Engineer: The target is a chromo domain-containing protein from Phytophthora, possibly just one domain of it: MVLGVEGFSGHRLNQQLKRWELLVAWMGLQAIENSWEPIITLLQDVPVRVRDYVSSSGDADLQAPLG

The binder is a nanobody, numbered sequentially along its chain, and it starts as: QLQLVESGGGLVQPGGSLRLSCAASGFGVGDHYLAWVRQPHGKGLEYIATILIGGGRTWYSDSVKGRFTISRDNAKNTLYLQMNSLKPEDTAMYYCARLRLIDSPLMIAYKGQGTQVTVSS

Co-folded model of the target and the binder:
């Protein structure tokens, strides 16, 4: 089984690492397996899905770094 | 230049243990999705262990769950696979891989040359 992204269920600014993160739901896994992943990595790999989440989130602080 | 160099393979009896290492260069192991994959002779690749970026979350295939442990040391820029309770069916070439998402699933972007693990009495 290859691990895949089911979707994004949240976002946060990680103050310790000074980076935006998305809460990734992994396909076929329960919510307890969700993980916070750096948005920069996700944007490189799945830009359309990331931009869809950001635009639908309504969070201007998040939208600004993505332009 | 991106490099992944596996080591630590060898011949081991059933029930034994091995620890594989993967030295990375050209990128930080803490910044990317990484995995161990294996290929038994004459068969396809099997994803066996994945380590995620955030929180060091890990995933294991059912075939190795409870026996193998993936880990990384960011200071040494090295990925590890601890393999316990080895079985003959674990015999394969083992590769360290950097993954990326492609339309949903994590897919191999780069992998090393491999290290052979042979489990035989």
């Amino acid at each position: 089984m290859v691990l895949g992204v089911e979707g994004f269920s949240g976002h946060r600014l990680n103050q310790q690492l000074k980076r935006w993160e998305l809460l990734v739901a992994w396909m076929g896994l329960q919510a307890i397996e969700n993980s916070w992943e750096p948005i920069i990595t996700l944007l490189q790999d799945v830009p359309v899905r990331v931009r869809d989440y950001v635009s639908s989130s309504g969070d201007a602080d998040l939208q600004a770094p993505l332009g | 230049q991106l490099q992944l160099v596996e080591s630590g393979g060898g011949l081991v009896q059933p029930g034994g243990s091995l620890r594989l290492s993967c030295a990375a260069s050209g990128f930080g192991v803490g910044d990317h999705y990484l995995a161990w994959v294996r290929q038994p002779h004459g068969k396809g690749l099997e994803y066996i262990a994945t380590i995620l970026i955030g929180g060091g979350r890990t995933w294991y295939s059912d075939s190795v769950k409870g026996r193998f442990t993936i880990s990384r040391d960011n200071a040494k820029n090295t990925l590890y696979l601890q393999m316990n309770s080895l079985k003959p069916e674990d015999t394969a070439m083992y590769y360290c891989a950097r993954l990326r998402l492609i339309d949903s699933p994590l897919m191999i972007a780069y992998k090393g040359q491999g290290t052979q693990v042979t489990v035989s009495s």

What is the site like?

Analyst: It spans the target's N-terminal loop, M1 to V5, strand residues including W26, W36 and E37, and helical residues including T41, L42, D45 and R49. All structures and binding effects here are computed, not measured, and may be mistaken.

Engineer: Would G54K with S104T make the binder better?

Analyst: Probably not; it looks worse. Neither the starting design nor this variant has a reliable position on the target, so contacts cannot explain the cost of adding a lysine and a branched threonine. The start remains the working design.

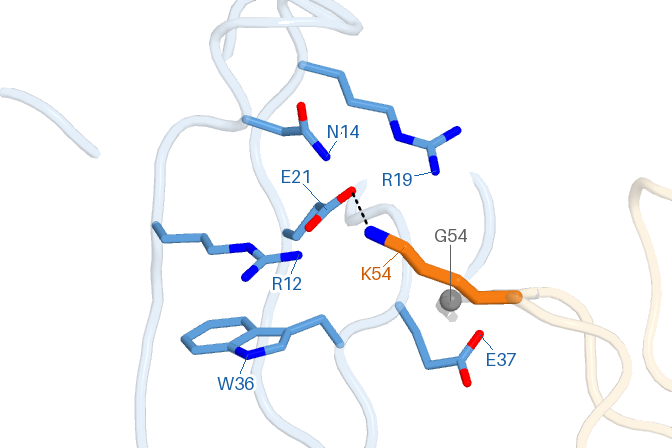
Binder mutation G54K with target R19, W36 and E37, showing the old residue in gray, the new in orange and the target in blue. Each close-up shows one of several predicted models, with close polar atoms joined by dashes; a bond that most other predictions lack is treated as absent in the text.

Engineer: Do L52I, G54F and L101F leave affinity intact?

Analyst: No, predicted affinity drops. One leucine changes its branching and two aromatic rings arrive, but there is still no dependable interface to interpret. None of the three is kept.

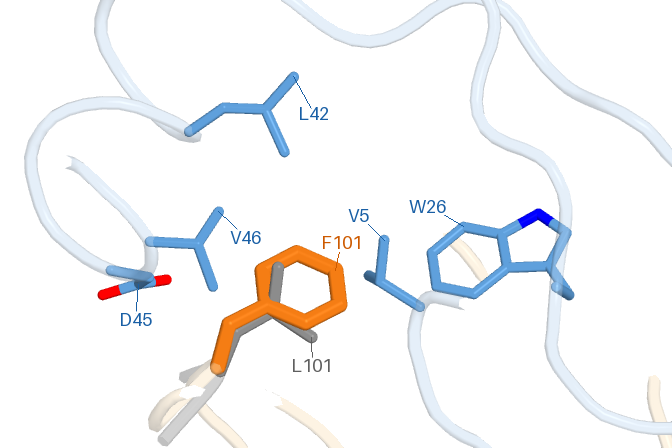
Binder mutation L101F with target V5, W26, L42, D45 and V46.

Engineer: Is Y33W with S104D a gain, a loss or neutral for binding?

Analyst: A predicted gain. The binder now settles into a defined position. Its W33 rests against target W26, T41 and L42 and hydrogen-bonds to E37, while its D104 forms a salt bridge with target R49. Tryptophan offers a broad nonpolar face and a hydrogen-bond donor, and aspartate complements arginine's charge, so either could contribute. Both enter the working design.

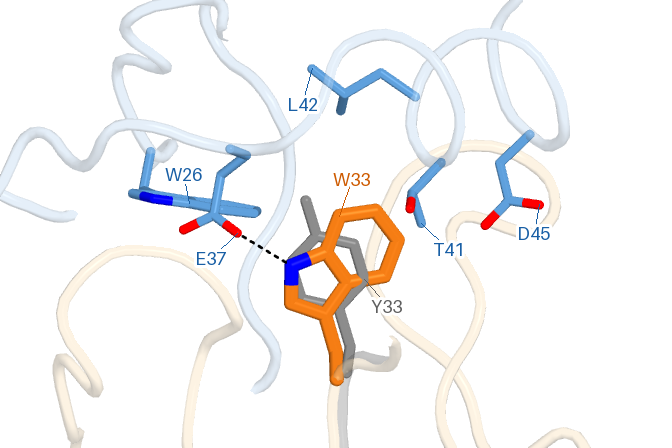
Binder mutation Y33W with target W26, E37, T41 and L42.

Engineer: How would binding shift with W33Y and D104N?

Analyst: It would likely weaken. Tyrosine keeps the hydrogen bond to target E37 but no longer reaches L42. Neutral asparagine trades the R49 salt bridge for contact with target V5 and M27, including a hydrogen bond to the V5 backbone. Binder G54 also loses its backbone hydrogen bond with target W36. The new contacts apparently fail to compensate, and the working design stands.

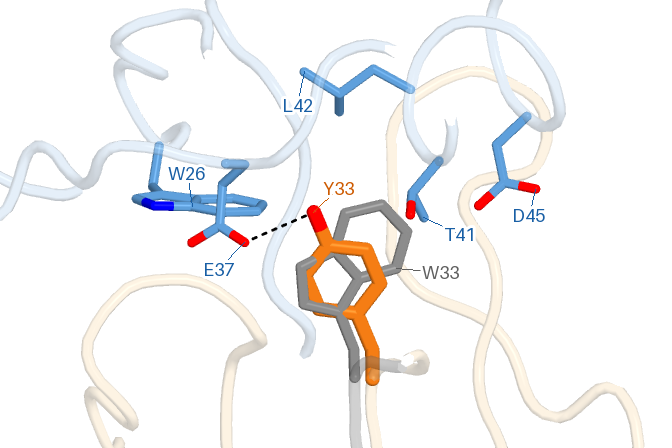
Binder mutation W33Y with target W26, E37, T41 and L42.

Engineer: Would W33Y with D104Y improve the binder?

Analyst: Probably not; it looks far worse. The binder can no longer be placed with confidence. Shrinking the ring that meets target L42 while removing the charge that pairs with R49 plausibly weakens two anchors at once, so W33 and D104 stay.

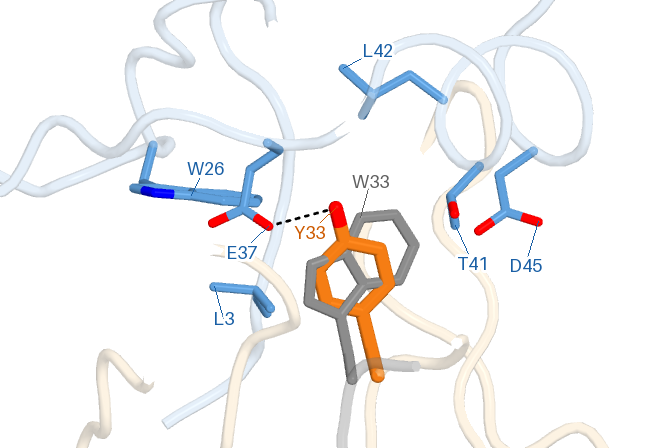
Binder mutation W33Y with target L3, W26, E37 and L42.

Engineer: Does affinity hold with W33Y, D104Y and A109S?

Analyst: No, it is predicted to fall sharply, again without a clear binding arrangement. Binder A109 has no lasting contact with the target in the working design, and serine there does not rescue the other two mutations. All three are dropped.

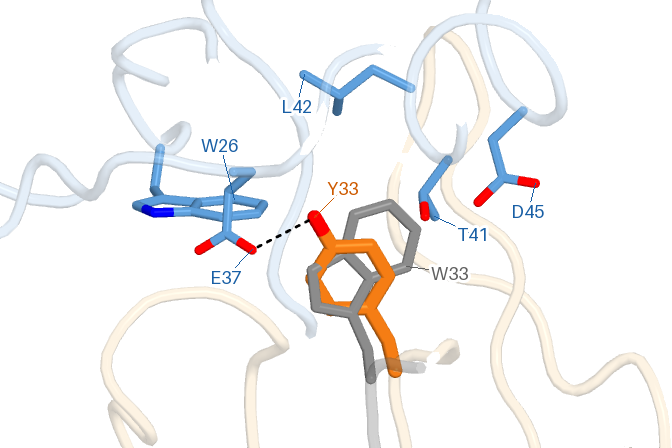
Binder mutation W33Y with target W26, E37, T41, L42 and D45.

Engineer: How would you label R100Y with L101K: gain, loss or neutral?

Analyst: A large predicted loss. In the working design, R100 forms a salt bridge with target D45, while L101 lies against V5, D45 and V46 and hydrogen-bonds to D45 through its backbone. The variant has no trustworthy placement and is set aside. Losing the charge pair could be responsible, as could putting a charged lysine between two valines.

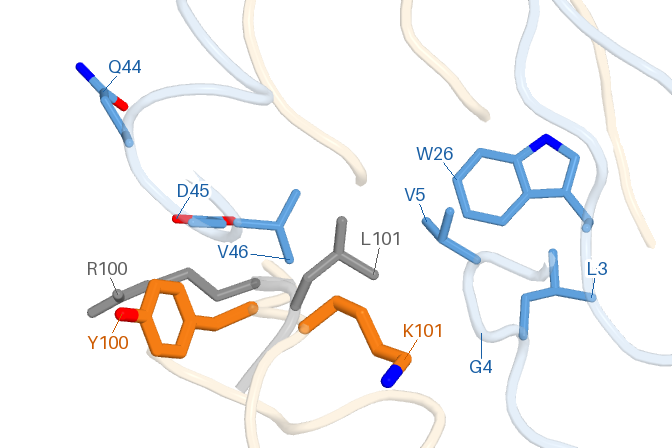
Binder mutations L101K and R100Y, overlaid on the earlier design's position, with target V5, W26, D45 and V46.

Engineer: What happens to binding if the binder takes on R57L and L101F?

Analyst: It would likely weaken. Binder R57 forms a salt bridge with target E33, hydrogen-bonds to the E33 and N34 backbone and touches S35. Leucine merely leans on E33. Phenylalanine preserves the contacts of L101 and adds target G4 and W26. The lost polar bonds seem the likelier cause, though the larger ring may also fit less well. Neither is kept.

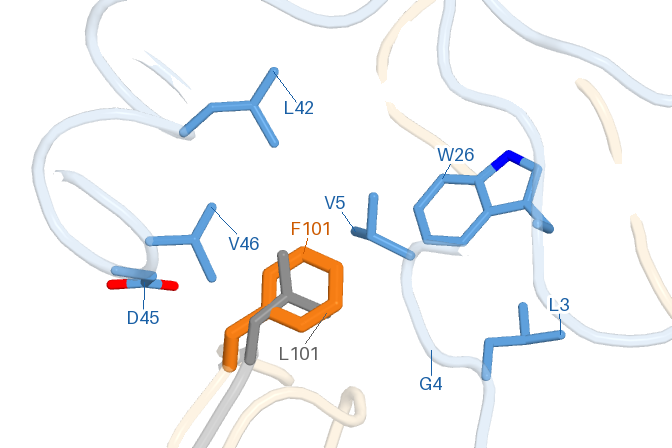
Binder mutation L101F with target G4, V5, W26, D45 and V46.

Engineer: Would G28S with W33Y make a better design?

Analyst: Probably not; it looks worse, and its position on the target becomes uncertain. Binder G28 makes no consistent contact, so suspicion falls on losing tryptophan's fit against target W26, T41 and L42. Replacing a flexible glycine could also reshape the loop, however. The working design is unchanged.

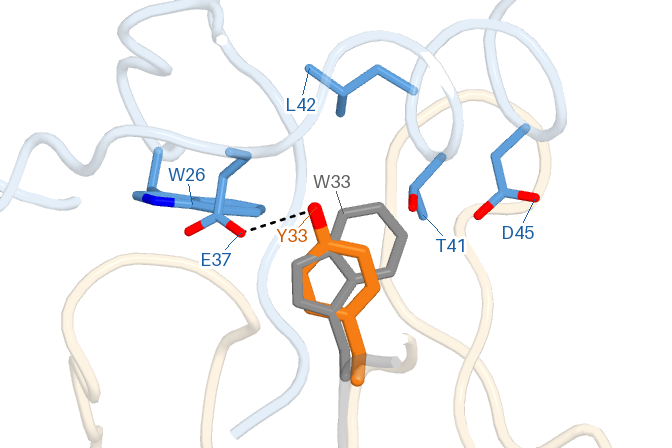
Binder mutation W33Y with target W26, E37, T41 and L42.

Engineer: Do I53R and D104V preserve affinity?

Analyst: No, modelled affinity drops steeply, and no dependable complex emerges. Binder I53 sits against target P38 and T41, with its backbone hydrogen-bonded to E37. A long, charged arginine may suit that spot poorly, and valine at 104 cannot form the salt bridge with target R49. Both are discarded.

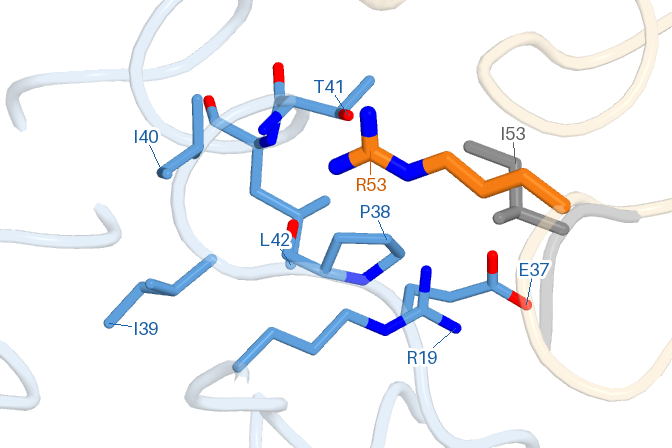
Binder mutation I53R, overlaid on the earlier design's position, with target R19, E37, P38 and T41.

Engineer: Gain, loss or neutral for W33S, R100E and L106H together?

Analyst: A heavy predicted loss, with the binder's placement unresolved. Serine removes the large ring at 33, and glutamate puts a negative charge where arginine pairs with target D45. Binder L106 nestles against target L3 and W26 and bonds backbone to backbone with L3, in a setting where histidine is a more polar substitute. Any of these could hurt, and none carries forward.

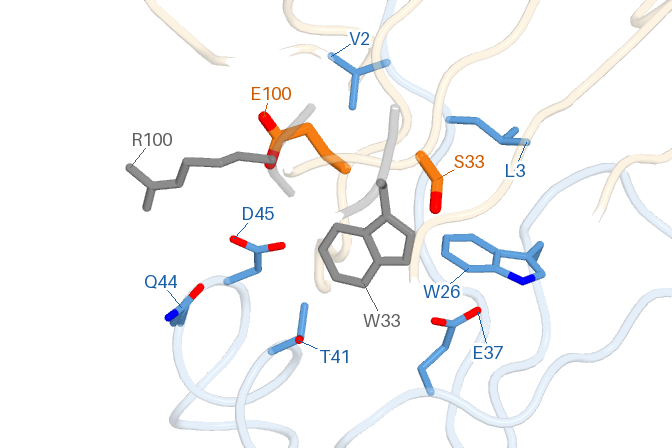
Binder mutations W33S and R100E with target W26, E37, T41 and D45.

Engineer: How would binding shift with R100H, I102R and P105L?

Analyst: It would probably strengthen greatly, though the contacts do not explain why. Histidine gives up the salt bridge and only grazes target D45. Position 102 has no stable contact before or after. Proline at 105 rests on target V2, whereas leucine just brushes V2, L3, G4 and M27. A change in the loop's shape or flexibility is one possibility. All three join the working design.

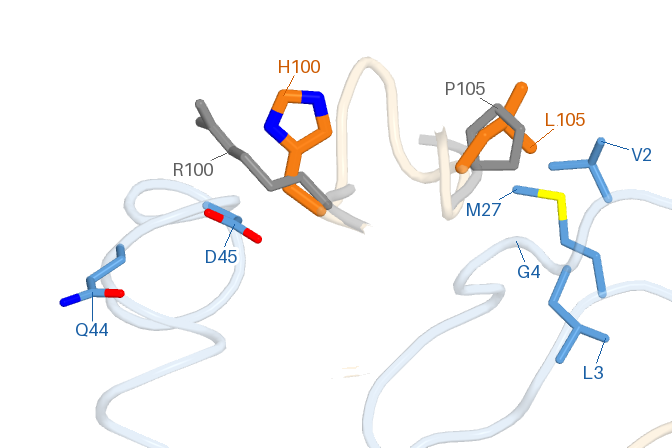
Binder mutations P105L and R100H with target V2, L3, G4, M27 and D45.

Engineer: Would G28T, W33Y and D104S make this binder better?

Analyst: Probably not; it looks much worse. Position 28 still has no steady partner. Tyrosine touches target W26 and E37 but lacks tryptophan's E37 hydrogen bond and its contacts with T41 and L42. Serine keeps the backbone bond that D104 makes with target V5, but reduces the R49 salt bridge to a hydrogen bond. Binder G54 also loses its bond to target W36. These losses probably add up, and the mutations are dropped.

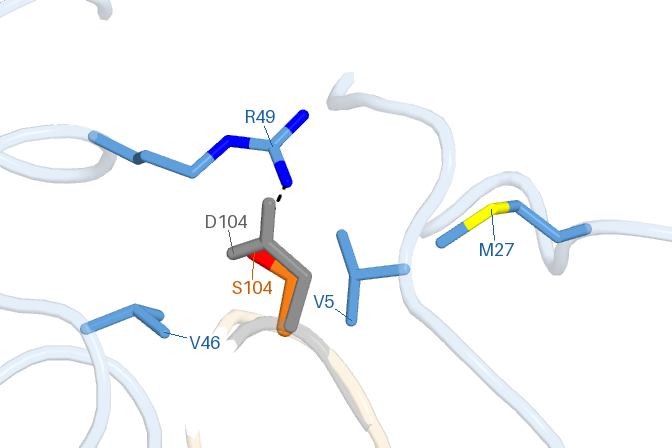
Binder mutation D104S with target V5, M27, V46 and R49.

Engineer: Do D104G and L106K leave affinity intact?

Analyst: No, expected affinity falls a long way, and the binder has no convincing position. In the working design, these residues pair their backbones with target V5 and L3. Glycine removes the charge facing R49 and may loosen the loop, while lysine brings charge to the nonpolar L3 and W26 patch. Binder D104 and L106 stay.

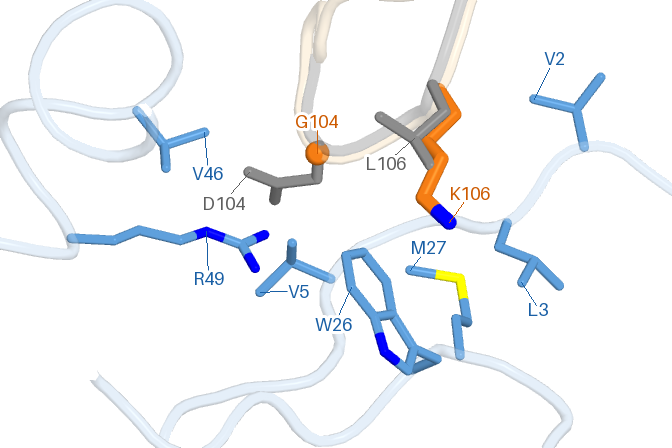
Binder mutations D104G and L106K with target L3, V5, W26 and R49.

Engineer: Is D31K with L106E a gain, a loss or neutral?

Analyst: A large computed loss. Position 31 only skims target T41 with either charge. Glutamate at 106 loses leucine's contacts with target L3 and W26, including the backbone bond. Elsewhere, binder W59 and L101 gain target W26 but lose M1 and V46 respectively, binder R102 meets target D45, and binder G54 loses its bond to target W36. Charge at 106 is the likelier trigger for this rearrangement. Neither mutation is kept.

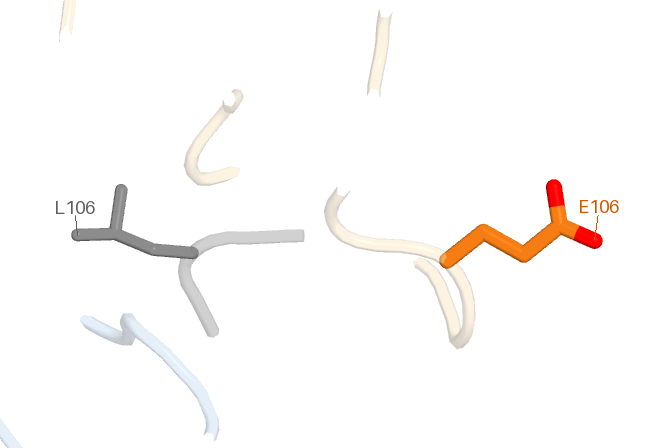
Binder mutation L106E, with the old binder overlaid on the new position and no target residue near enough to draw.

Engineer: How would binding respond to G30S with H100R?

Analyst: It would probably strengthen. Arginine restores the salt bridge with target D45, which histidine hardly reaches, while position 30 has no persistent contact as glycine or serine. Binder R57 loses its contact with target S35. The restored charge pair is the natural explanation, though an indirect effect of serine is possible. Both enter the working design.

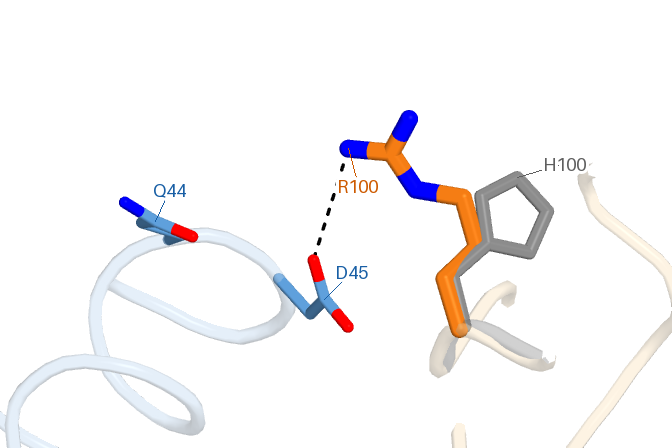
Binder mutation H100R with target Q44 and D45.

Engineer: Which design is best overall?

Analyst: This one, which differs from the start by G30S, Y33W, I102R, S104D and P105L. It has a confidently modelled interface and is predicted to bind far better: QLQLVESGGGLVQPGGSLRLSCAASGFGVSDHWLAWVRQPHGKGLEYIATILIGGGRTWYSDSVKGRFTISRDNAKNTLYLQMNSLKPEDTAMYYCARLRLRDDLLMIAYKGQGTQVTVSS

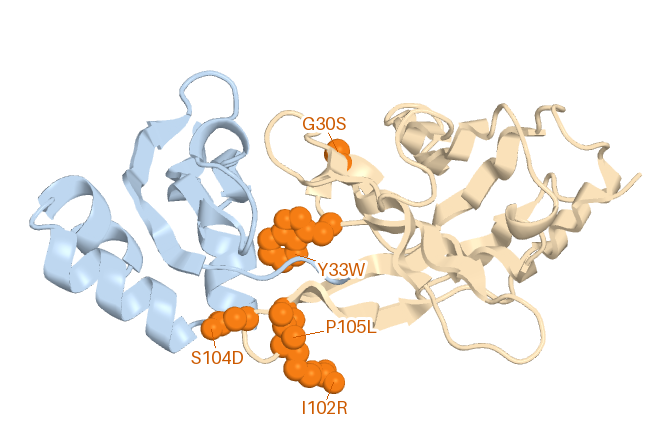
The whole final complex, with the target pale blue, the binder pale orange and side chains that differ from the start as orange spheres.

Engineer: What does this target want from a binder?

Analyst: The predictions favor nonpolar contacts flanked by matched charges. That means tryptophan at binder 33 against target E37, T41 and L42, isoleucine at 53 against P38 and T41, leucine at 101 against V5 and V46, and leucine at 106 against L3 and W26. For charge, they favor aspartate at 104 facing target R49, arginine at 100 facing D45 and arginine at 57 beside E33. Backbone hydrogen bonds tie binder 54, 104 and 106 to target W36, V5 and L3, and binder Y47, T50, L52 and W59 help cover the target's N-terminal loop and W26. Binder R102 and L105 accompany a large predicted gain without an evident contact to explain it.

Designs fare worse when they include a smaller residue at 33, a neutral one at 104, a bulky one at 54, tyrosine or glutamate at 100, or a charge at 53, 101 or 106. Because the mutations come in groups, each preference is an inference, but those are the changes the predictions suggest avoiding.